A nanobody against a bacterial acyl carrier protein

Target, acyl carrier protein: MEKKEIESRIKKVVAHVLKLDEEEITQDANFIFDLGADSMQSMLLIAAFEEEFDIEMDVEKAQEVQTIGGAVDFIAEYL

Starting nanobody, numbered sequentially along the chain: EVQLVESGGGVVQPGRSLRLSCAASGFRARLYGIHWVRQAPGKGLEWIGNIHVYNILEYNPSLKSLVTISRDDSTNTLYLQMNSLRAEDTAIYYCARSRSIEDQFPTDIDGLDSWGKGTLVTVSS

This is the structural model for those sequences.
């Protein structure tokens, strides 16, 4: 799967879960500081990514990912 | 296709215990909020409790001492353990899934969007 497609699908999931406009989400956006995710929302995002991509991620390592671009690279390793 | 199938109901004597199962298919139950709800004859729906992502549990306070909810991720199955059953526990028992992963903490049953057919529990001597 191309990283461009992974990025597009990640942005849709993030926009849905965090109730943001997809166009406001950039690759260098920080989930906490730029997008406003709290700790529960971060866990729900990880679960939503597992569902979207049909993968089972290492939750502890996934929680260390800080940006949209980081999430693209992290999820790409499972695909 | 999202499906939930309850089983394990039947006739049981007062004071006994019973474990109900909820077999989930078409989705990974560990990622959603899964709820147990019951309906006694002639009554409305009563929320029993739920299990959320990462095994976060919530129970109806009036039932908390009598029930335990668990999940087996390897079989994609939820369980409701009921103890010290009484005649008023006679009901159809349902499992139901939250509408979405992000909204798995509904304040009422309107947030549950996929329901099983139910399993009847009759508590009678």
């Amino acid at each position: 799967m191309e990283k461009k497609e992974i990025e597009s699908r990640i942005k849709k999931v993030v926009a849905h879960v965090l109730k943001l406009d997809e166009e406001e989400i950039t690759q260098d956006a920080n989930f906490i500081f730029d997008l406003g995710a709290d700790s529960m929302q971060s866990m729900l995002l990880i679960a939503a990514f597992e569902e979207e991509f049909d993968i089972e991620m290492d939750v502890e390592k996934a929680q260390e990912v800080q940006t949209i671009g980081g999430a693209v690279d992290f999820i790409a390793e499972y695909l | 296709e999202v499906q939930l199938v309850e089983s394990g109901g039947g006739v049981v004597q007062p004071g006994r215990s019973l474990r109900l199962s909820c077999a989930a298919s078409g989705f990974r139950a560990r990622l959603y909020g899964i709820h147990w709800v019951r309906q006694a004859p002639g009554k409305g729906l009563e929320w029993i409790g739920n299990i959320h992502v990462y095994n976060i549990l919530e129970y109806n306070p009036s039932l908390k001492s009598l029930v335990t909810i668990s999940r087996d991720d390897s079989t994609n199955t939820l369980y409701l353990q009921m103890n010290s059953l009484r005649a008023e526990d006679t009901a159809i028992y349902y499992c139901a899934r939250s509408r979405s992963i992000e909204d798995q903490f509904p304040t009422d049953i309107d947030g549950l969007d996929s329901w099983g057919k139910g399993t009847l529990v009759t508590v009678s001597s």

Every structure and outcome described here was computed, and none was confirmed by experiment.

The first mutant of the nanobody, p.Glu58Asn in CDR2, was predicted to be tolerated, with no real gain or loss. Neither glutamate nor asparagine made lasting contact with the target, which probably explains why removing the charge mattered so little. The starting design remained the parent sequence, meaning the best design so far and the one on which the next mutant was built.

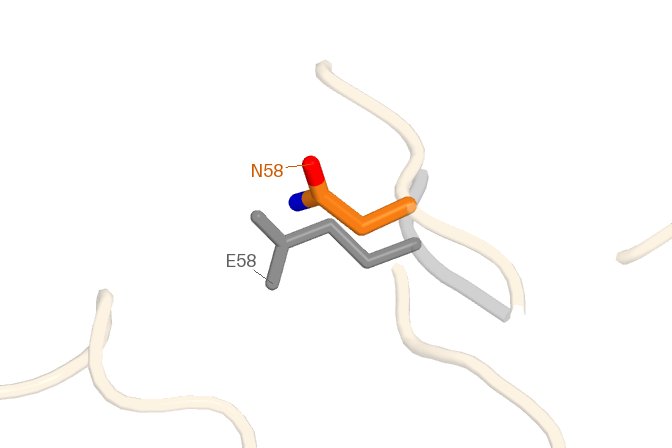
The p.Glu58Asn site, with the old side chain gray and the new one orange; target residues, blue in close-ups, are too distant to appear here. Here and below, any dashes link polar atoms that lie close in one sampled model; the description keeps to bonds found in a majority of the models.

In CDR1, p.Arg28Tyr was predicted to be damaging and was dropped. Arg28 had formed hydrogen bonds to the target backbone at Glu50 and Ile55, whereas the mutant could not be placed reliably on the target. Arginine can donate to several carbonyl oxygens at once, a role that the lone hydroxyl of tyrosine presumably could not fill.

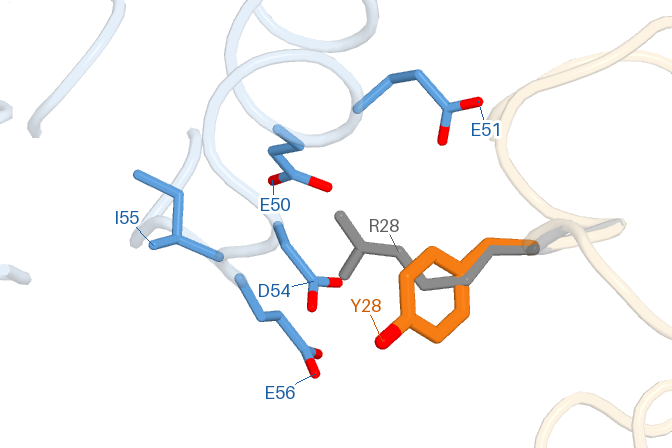
The p.Arg28Tyr mutant laid onto the earlier pose, beside target Glu50, Glu51, Asp54, Ile55 and Glu56.

The CDR2 replacement p.His52Ile was predicted to be advantageous and entered the parent sequence. Neither residue engaged the target steadily in this comparison, so the contacts did not explain the gain. A hydrophobic, branched side chain may have settled the neighbouring loops of the nanobody.

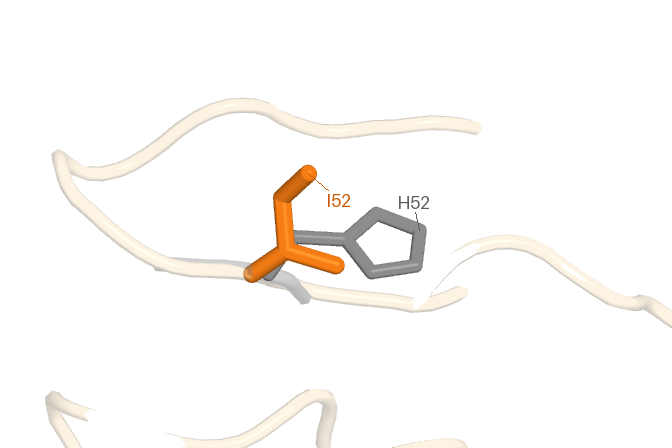
The p.His52Ile site, with no target residue near enough to be drawn.

Combining p.Arg28Lys with p.Ile101Thr in CDR3 was predicted to be severely damaging, and neither was kept. In the parent sequence, Arg28 bonded to the target backbone while Ile101 rested against Ala47, Ala48 and Glu51 of a target helix. The mutant gave no trustworthy complex. Lysine retained the charge but not the forked donor group, and threonine offered less nonpolar surface, so either could have been responsible.

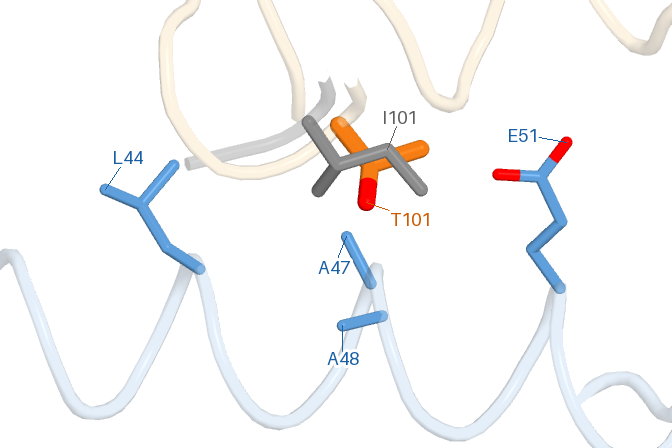
The p.Ile101Thr replacement beside target Leu44, Ala47, Ala48 and Glu51.

Removing a CDR2 side chain through p.Tyr54Gly was predicted to be tolerated, leaving the parent sequence unchanged. The tyrosine had lain against target Met43 and Val59, while glycine only grazed Met43. The ring apparently contributed little on balance, or the backbone freedom of glycine made up for its loss.

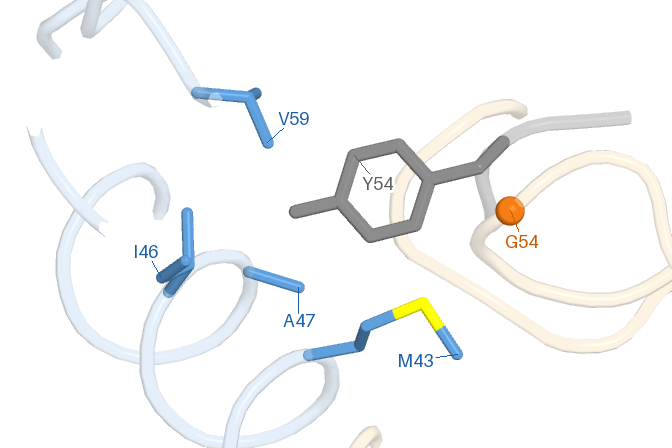
The p.Tyr54Gly replacement with target Met43, Ile46, Ala47 and Val59.

Two CDR3 replacements, p.Phe105Leu and p.Asp113Gly, were together predicted to be advantageous, and both were carried forward. Phe105 had leaned on target Met40, but the leucine had no persistent partner, and position 113 had none before or after. The contacts therefore offered no reason for the improvement, which could not be assigned to either replacement alone.

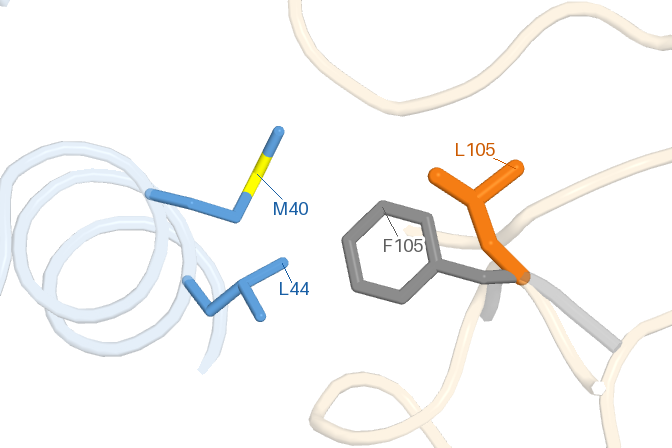
The p.Phe105Leu replacement near target Met40 and Leu44.

For p.Leu31Asn in CDR1 together with p.Ile101Asn, the predicted effect was strongly damaging. The nanobody's Leu31 had covered target Ala47, Glu50 and Glu51, next to the patch occupied by its Ile101. With both made polar, no dependable binding arrangement emerged. Burying amides against alanine methyl groups would cost hydration without supplying hydrogen bonds, although this mutant could not show which site suffered. It was discarded.

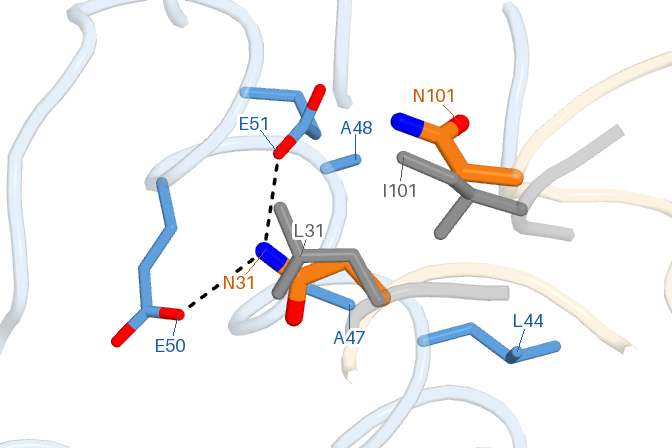
The p.Leu31Asn and p.Ile101Asn replacements with target Leu44, Ala47, Ala48, Glu50 and Glu51.

The mutant p.Pro106Ser, in CDR3, was predicted to be advantageous and became the parent sequence. Position 106 had no steady hold on the target in either form, but other nanobody residues gained contacts. Tyr32 regained its packing against target Glu51, Tyr54 formed a hydrogen bond to the backbone of target Met43, and Leu105 settled onto target Met40. Releasing the backbone constraint of proline plausibly let the loops seat themselves better.

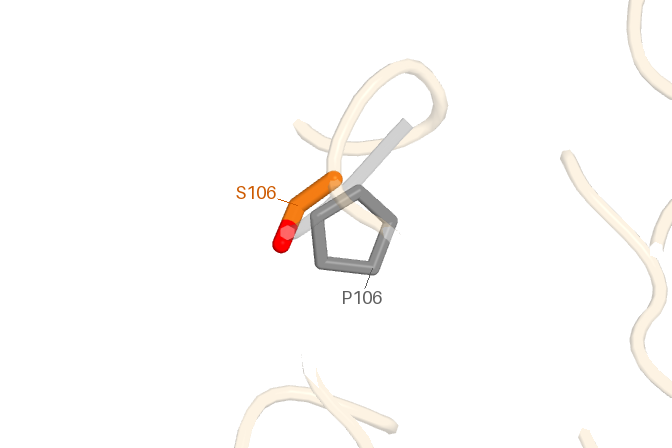
The p.Pro106Ser site, with no target residue within drawing distance.

Pairing p.Leu31Phe with p.Leu105Met was predicted to be highly damaging, so the parent sequence stood. Phenylalanine touched the same target residues as Leu31, while methionine kept target Met40 but lost the contact that Leu105 made with target Leu44. The nanobody's Arg28 also lost its bonds to the target backbone, and its Arg30 no longer lay against target Glu56. The bulkier ring may have displaced CDR1, though its effect was not separated from that of the methionine.

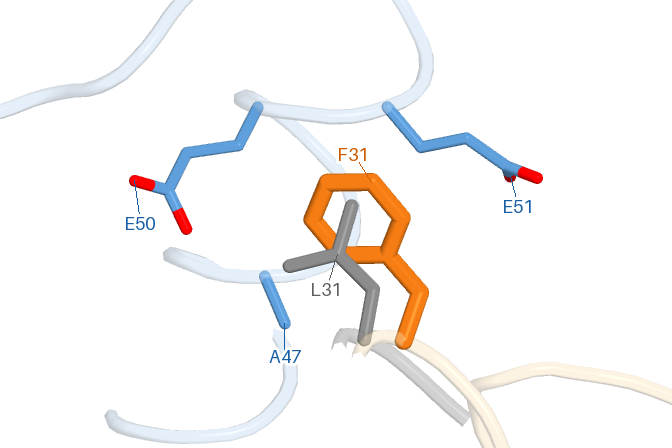
The p.Leu31Phe replacement against target Ala47, Glu50 and Glu51.

On its own, p.Ile101Gln was predicted to be severely damaging and was not retained. Isoleucine had fitted against target Ala47, Ala48 and Glu51, and without it the position of the nanobody became uncertain. Adjacent alanines leave a shallow nonpolar patch on a helix, which an aliphatic side chain can cover well. A need for such coverage would also fit the earlier mutants carrying threonine or asparagine here.

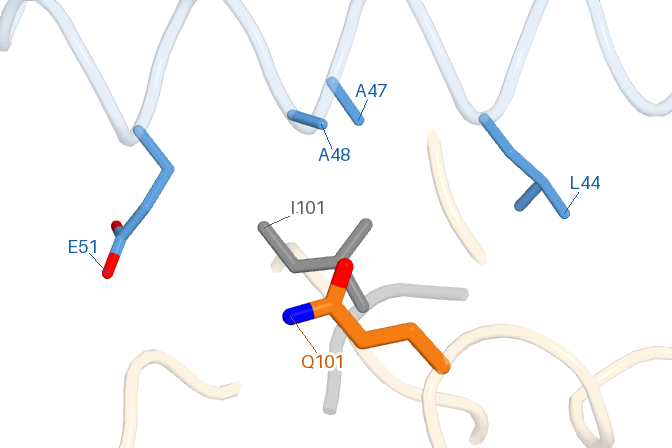
The p.Ile101Gln replacement among target Leu44, Ala47, Ala48 and Glu51.

A triple mutant comprising p.Tyr54Leu, p.Gln104Ala and p.Leu105Phe was predicted to be very damaging and was set aside. Tyr54 had engaged target Met43 and Val59, Gln104 target Leu44, and Leu105 target Met40 and Leu44. The new contacts could not be read with confidence. Because earlier designs had managed without Tyr54 or with Phe105, the shortening of Gln104 was a reasonable suspect, but an unproven one.

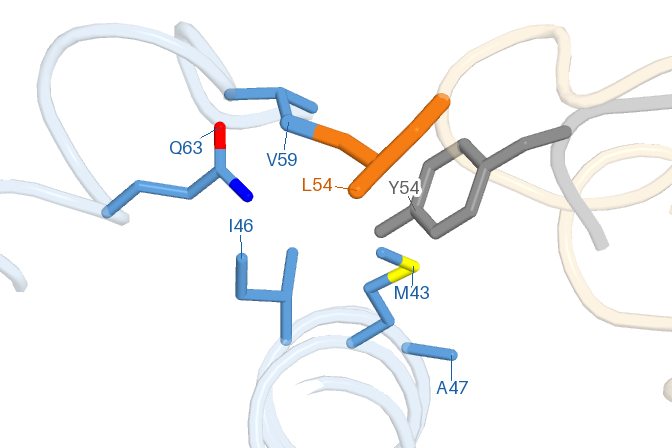
The p.Tyr54Leu replacement with target Met43, Ile46, Ala47, Val59 and Gln63.

The CDR1 replacement p.Tyr32Val was predicted to be strongly damaging. Tyrosine had both packed against target Glu51 and formed a hydrogen bond with it. Valine made no lasting contact, and the nanobody's Arg28 lost its bond to the backbone of target Ile55. The reach and hydroxyl of tyrosine seemed to help hold the whole loop in place, and Tyr32 stayed.

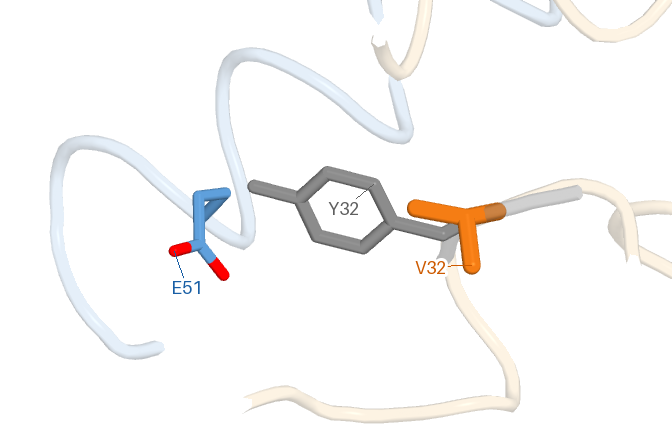
The p.Tyr32Val replacement beside target Glu51.

When p.Leu31Asn was combined with p.Tyr54Gly, the pair was predicted to be tolerated, without displacing the parent sequence. Asn31 still lay against target Ala47 and Glu51 and added hydrogen bonds to Glu50 and Glu51, while Gly54 merely brushed target Met43. The nanobody's Arg28 and Val53 gained packing against target Glu51 and Met43, respectively. In exchange, Arg28 lost its bond to target Ile55, Tyr32 its bond to target Glu51, and Glu102 its contact with target Val17. Position 31 could thus accept an amide, suggesting that p.Ile101Asn had been the main liability in the double asparagine mutant, although the backgrounds differed.

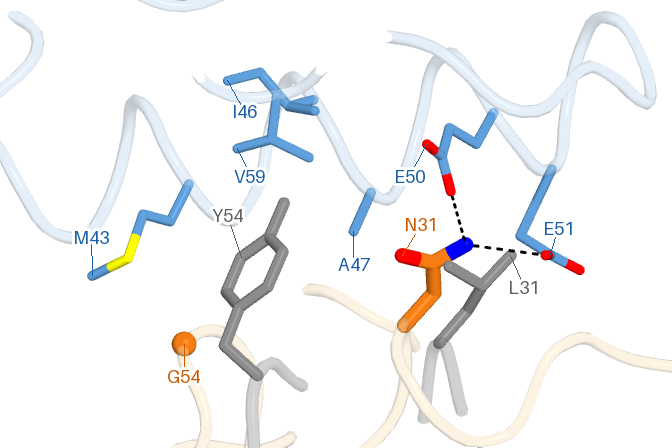
The p.Leu31Asn and p.Tyr54Gly replacements with target Met43, Ile46, Ala47, Glu50, Glu51 and Val59.

In CDR3, p.Gln104Ile was predicted to be severely damaging and went no further. Glutamine had rested on target Leu44, and the mutant yielded no reliable complex. Although isoleucine might seem a natural partner for leucine, this site may need the length or polar tip of glutamine, which both isoleucine and the earlier alanine lacked.

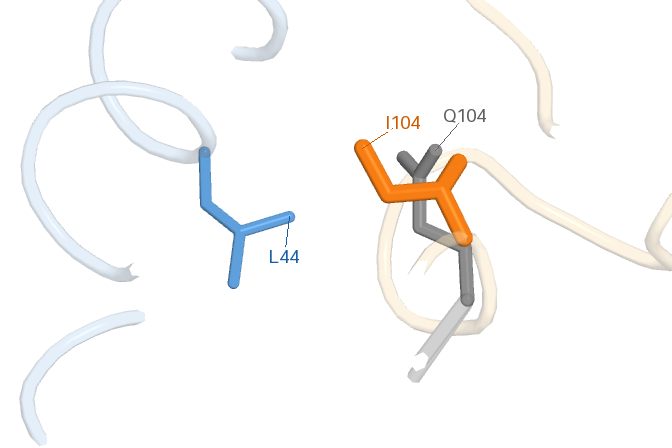
The p.Gln104Ile replacement next to target Leu44.

The replacements p.Ile34Val, p.Tyr54Gly and p.Ser100Gly, one in each CDR, were jointly predicted to be advantageous, and all entered the parent sequence. Positions 34 and 100 had no stable target partner before or after, and Gly54 traded the contacts of tyrosine for a faint touch on target Met43. Meanwhile, the nanobody's Ile52 and Ile56 came to rest on target Met40. Smaller side chains may have let CDR2 approach more closely, but no single replacement could be credited.

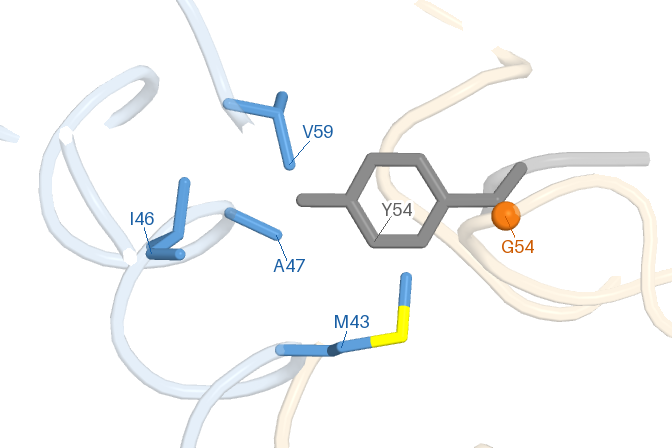
The p.Tyr54Gly replacement facing target Met43, Ile46, Ala47 and Val59.

A mutant bearing p.Tyr32Asp and p.Glu102Leu was predicted to be highly damaging and was rejected. Tyr32 had bonded to target Glu51, while Glu102 had formed a hydrogen bond with target His16 and packed against His16 and Val17. No convincing placement was found for the mutant. Aspartate would bring negative charge toward a glutamate, and leucine could not bond to the histidine, so both were plausible causes.

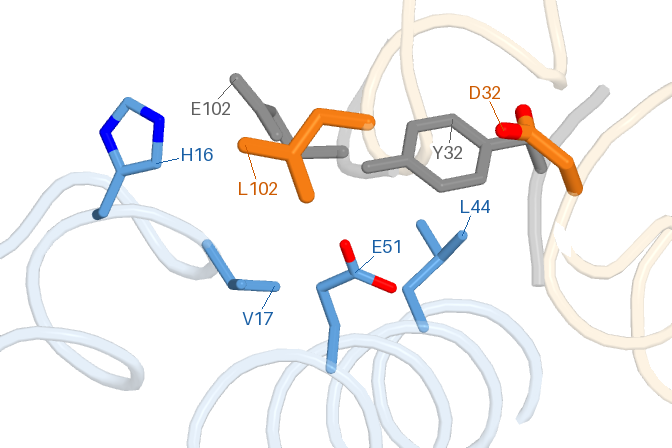
The p.Glu102Leu and p.Tyr32Asp replacements with target His16, Val17, Leu44 and Glu51.

The prediction for p.Tyr32His with p.Leu105Phe was a strongly damaging effect, and the parent sequence was kept. Histidine preserved the hydrogen bond to target Glu51 but not the packing, and phenylalanine still met target Met40 and Leu44. Elsewhere, the nanobody's Arg28 lost a salt bridge to target Glu51, and its Ile52 and Ile56 left target Met40. The larger residue at 105 may have crowded out CDR2, or the smaller ring at 32 may have loosened CDR1.

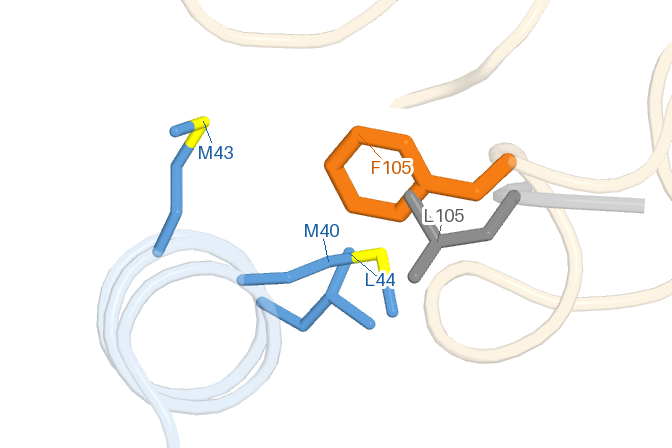
The p.Leu105Phe replacement beside target Met40, Met43 and Leu44.

Together, p.Val53Ile, p.Ile101Pro and p.Glu102Phe were predicted to be very damaging, and none was adopted. Val53 had contacted target Met43, Ile101 the target's alanine patch, and Glu102 target His16 and Val17. The modelled complex was too uncertain to interpret. Proline could have distorted CDR3 and phenylalanine would forfeit the bond to histidine, but the individual effects remained unresolved.

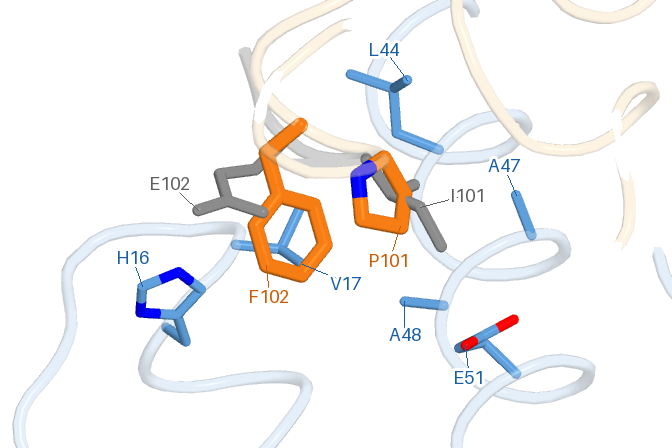
The p.Glu102Phe and p.Ile101Pro replacements with target His16, Val17, Leu44, Ala47, Ala48 and Glu51.

The best design overall carried p.Ile34Val, p.His52Ile, p.Tyr54Gly, p.Ser100Gly, p.Phe105Leu, p.Pro106Ser and p.Asp113Gly. It was predicted to be far better than the starting nanobody, and its interface was modelled with confidence.

Final nanobody: EVQLVESGGGVVQPGRSLRLSCAASGFRARLYGVHWVRQAPGKGLEWIGNIIVGNILEYNPSLKSLVTISRDDSTNTLYLQMNSLRAEDTAIYYCARSRGIEDQLSTDIDGLGSWGKGTLVTVSS

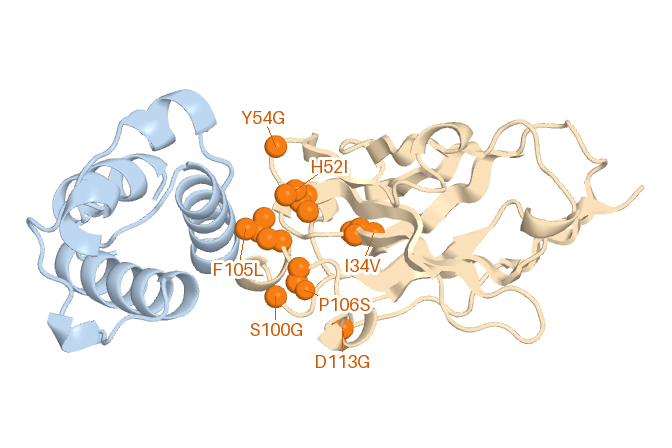
The final complex, with the target pale blue, the nanobody pale orange and the side chains that differ from the start as orange spheres.

Against this target, the predictions favored a binder that met an acidic patch with positive charges and hydrogen-bond donors. In CDR1, Arg28 bonded to the backbone of target Glu50 and Ile55 and formed salt bridges with target Glu51 and Asp54, while Arg30 paired with target Glu50 and lay against Glu56. Tyr32 gave target Glu51 both a ring and a hydroxyl. Leucine suited position 31, where asparagine was also tolerated alongside Gly54.

Along the nonpolar face of the target helix, they favored aliphatic side chains of moderate size: Ile101 over target Ala47 and Ala48, Leu105 on target Met40 and Leu44, Val53 on target Met43, and Ile52 and Ile56 on target Met40. Two polar residues of the binder were also worth keeping, Gln104 against target Leu44 and Glu102 against target His16 and Val17.

The clearest things to avoid were tyrosine at 28, valine at 32, glutamine at 101 and isoleucine at 104. Other polar residues at 101, an aromatic ring at 31, hydrophobic residues at 102 and departures from Leu105 were disfavored only in combinations. The predicted gains came from keeping the anchoring residues and changing their surroundings, mostly toward smaller or more flexible residues that probably let the loops fit more closely.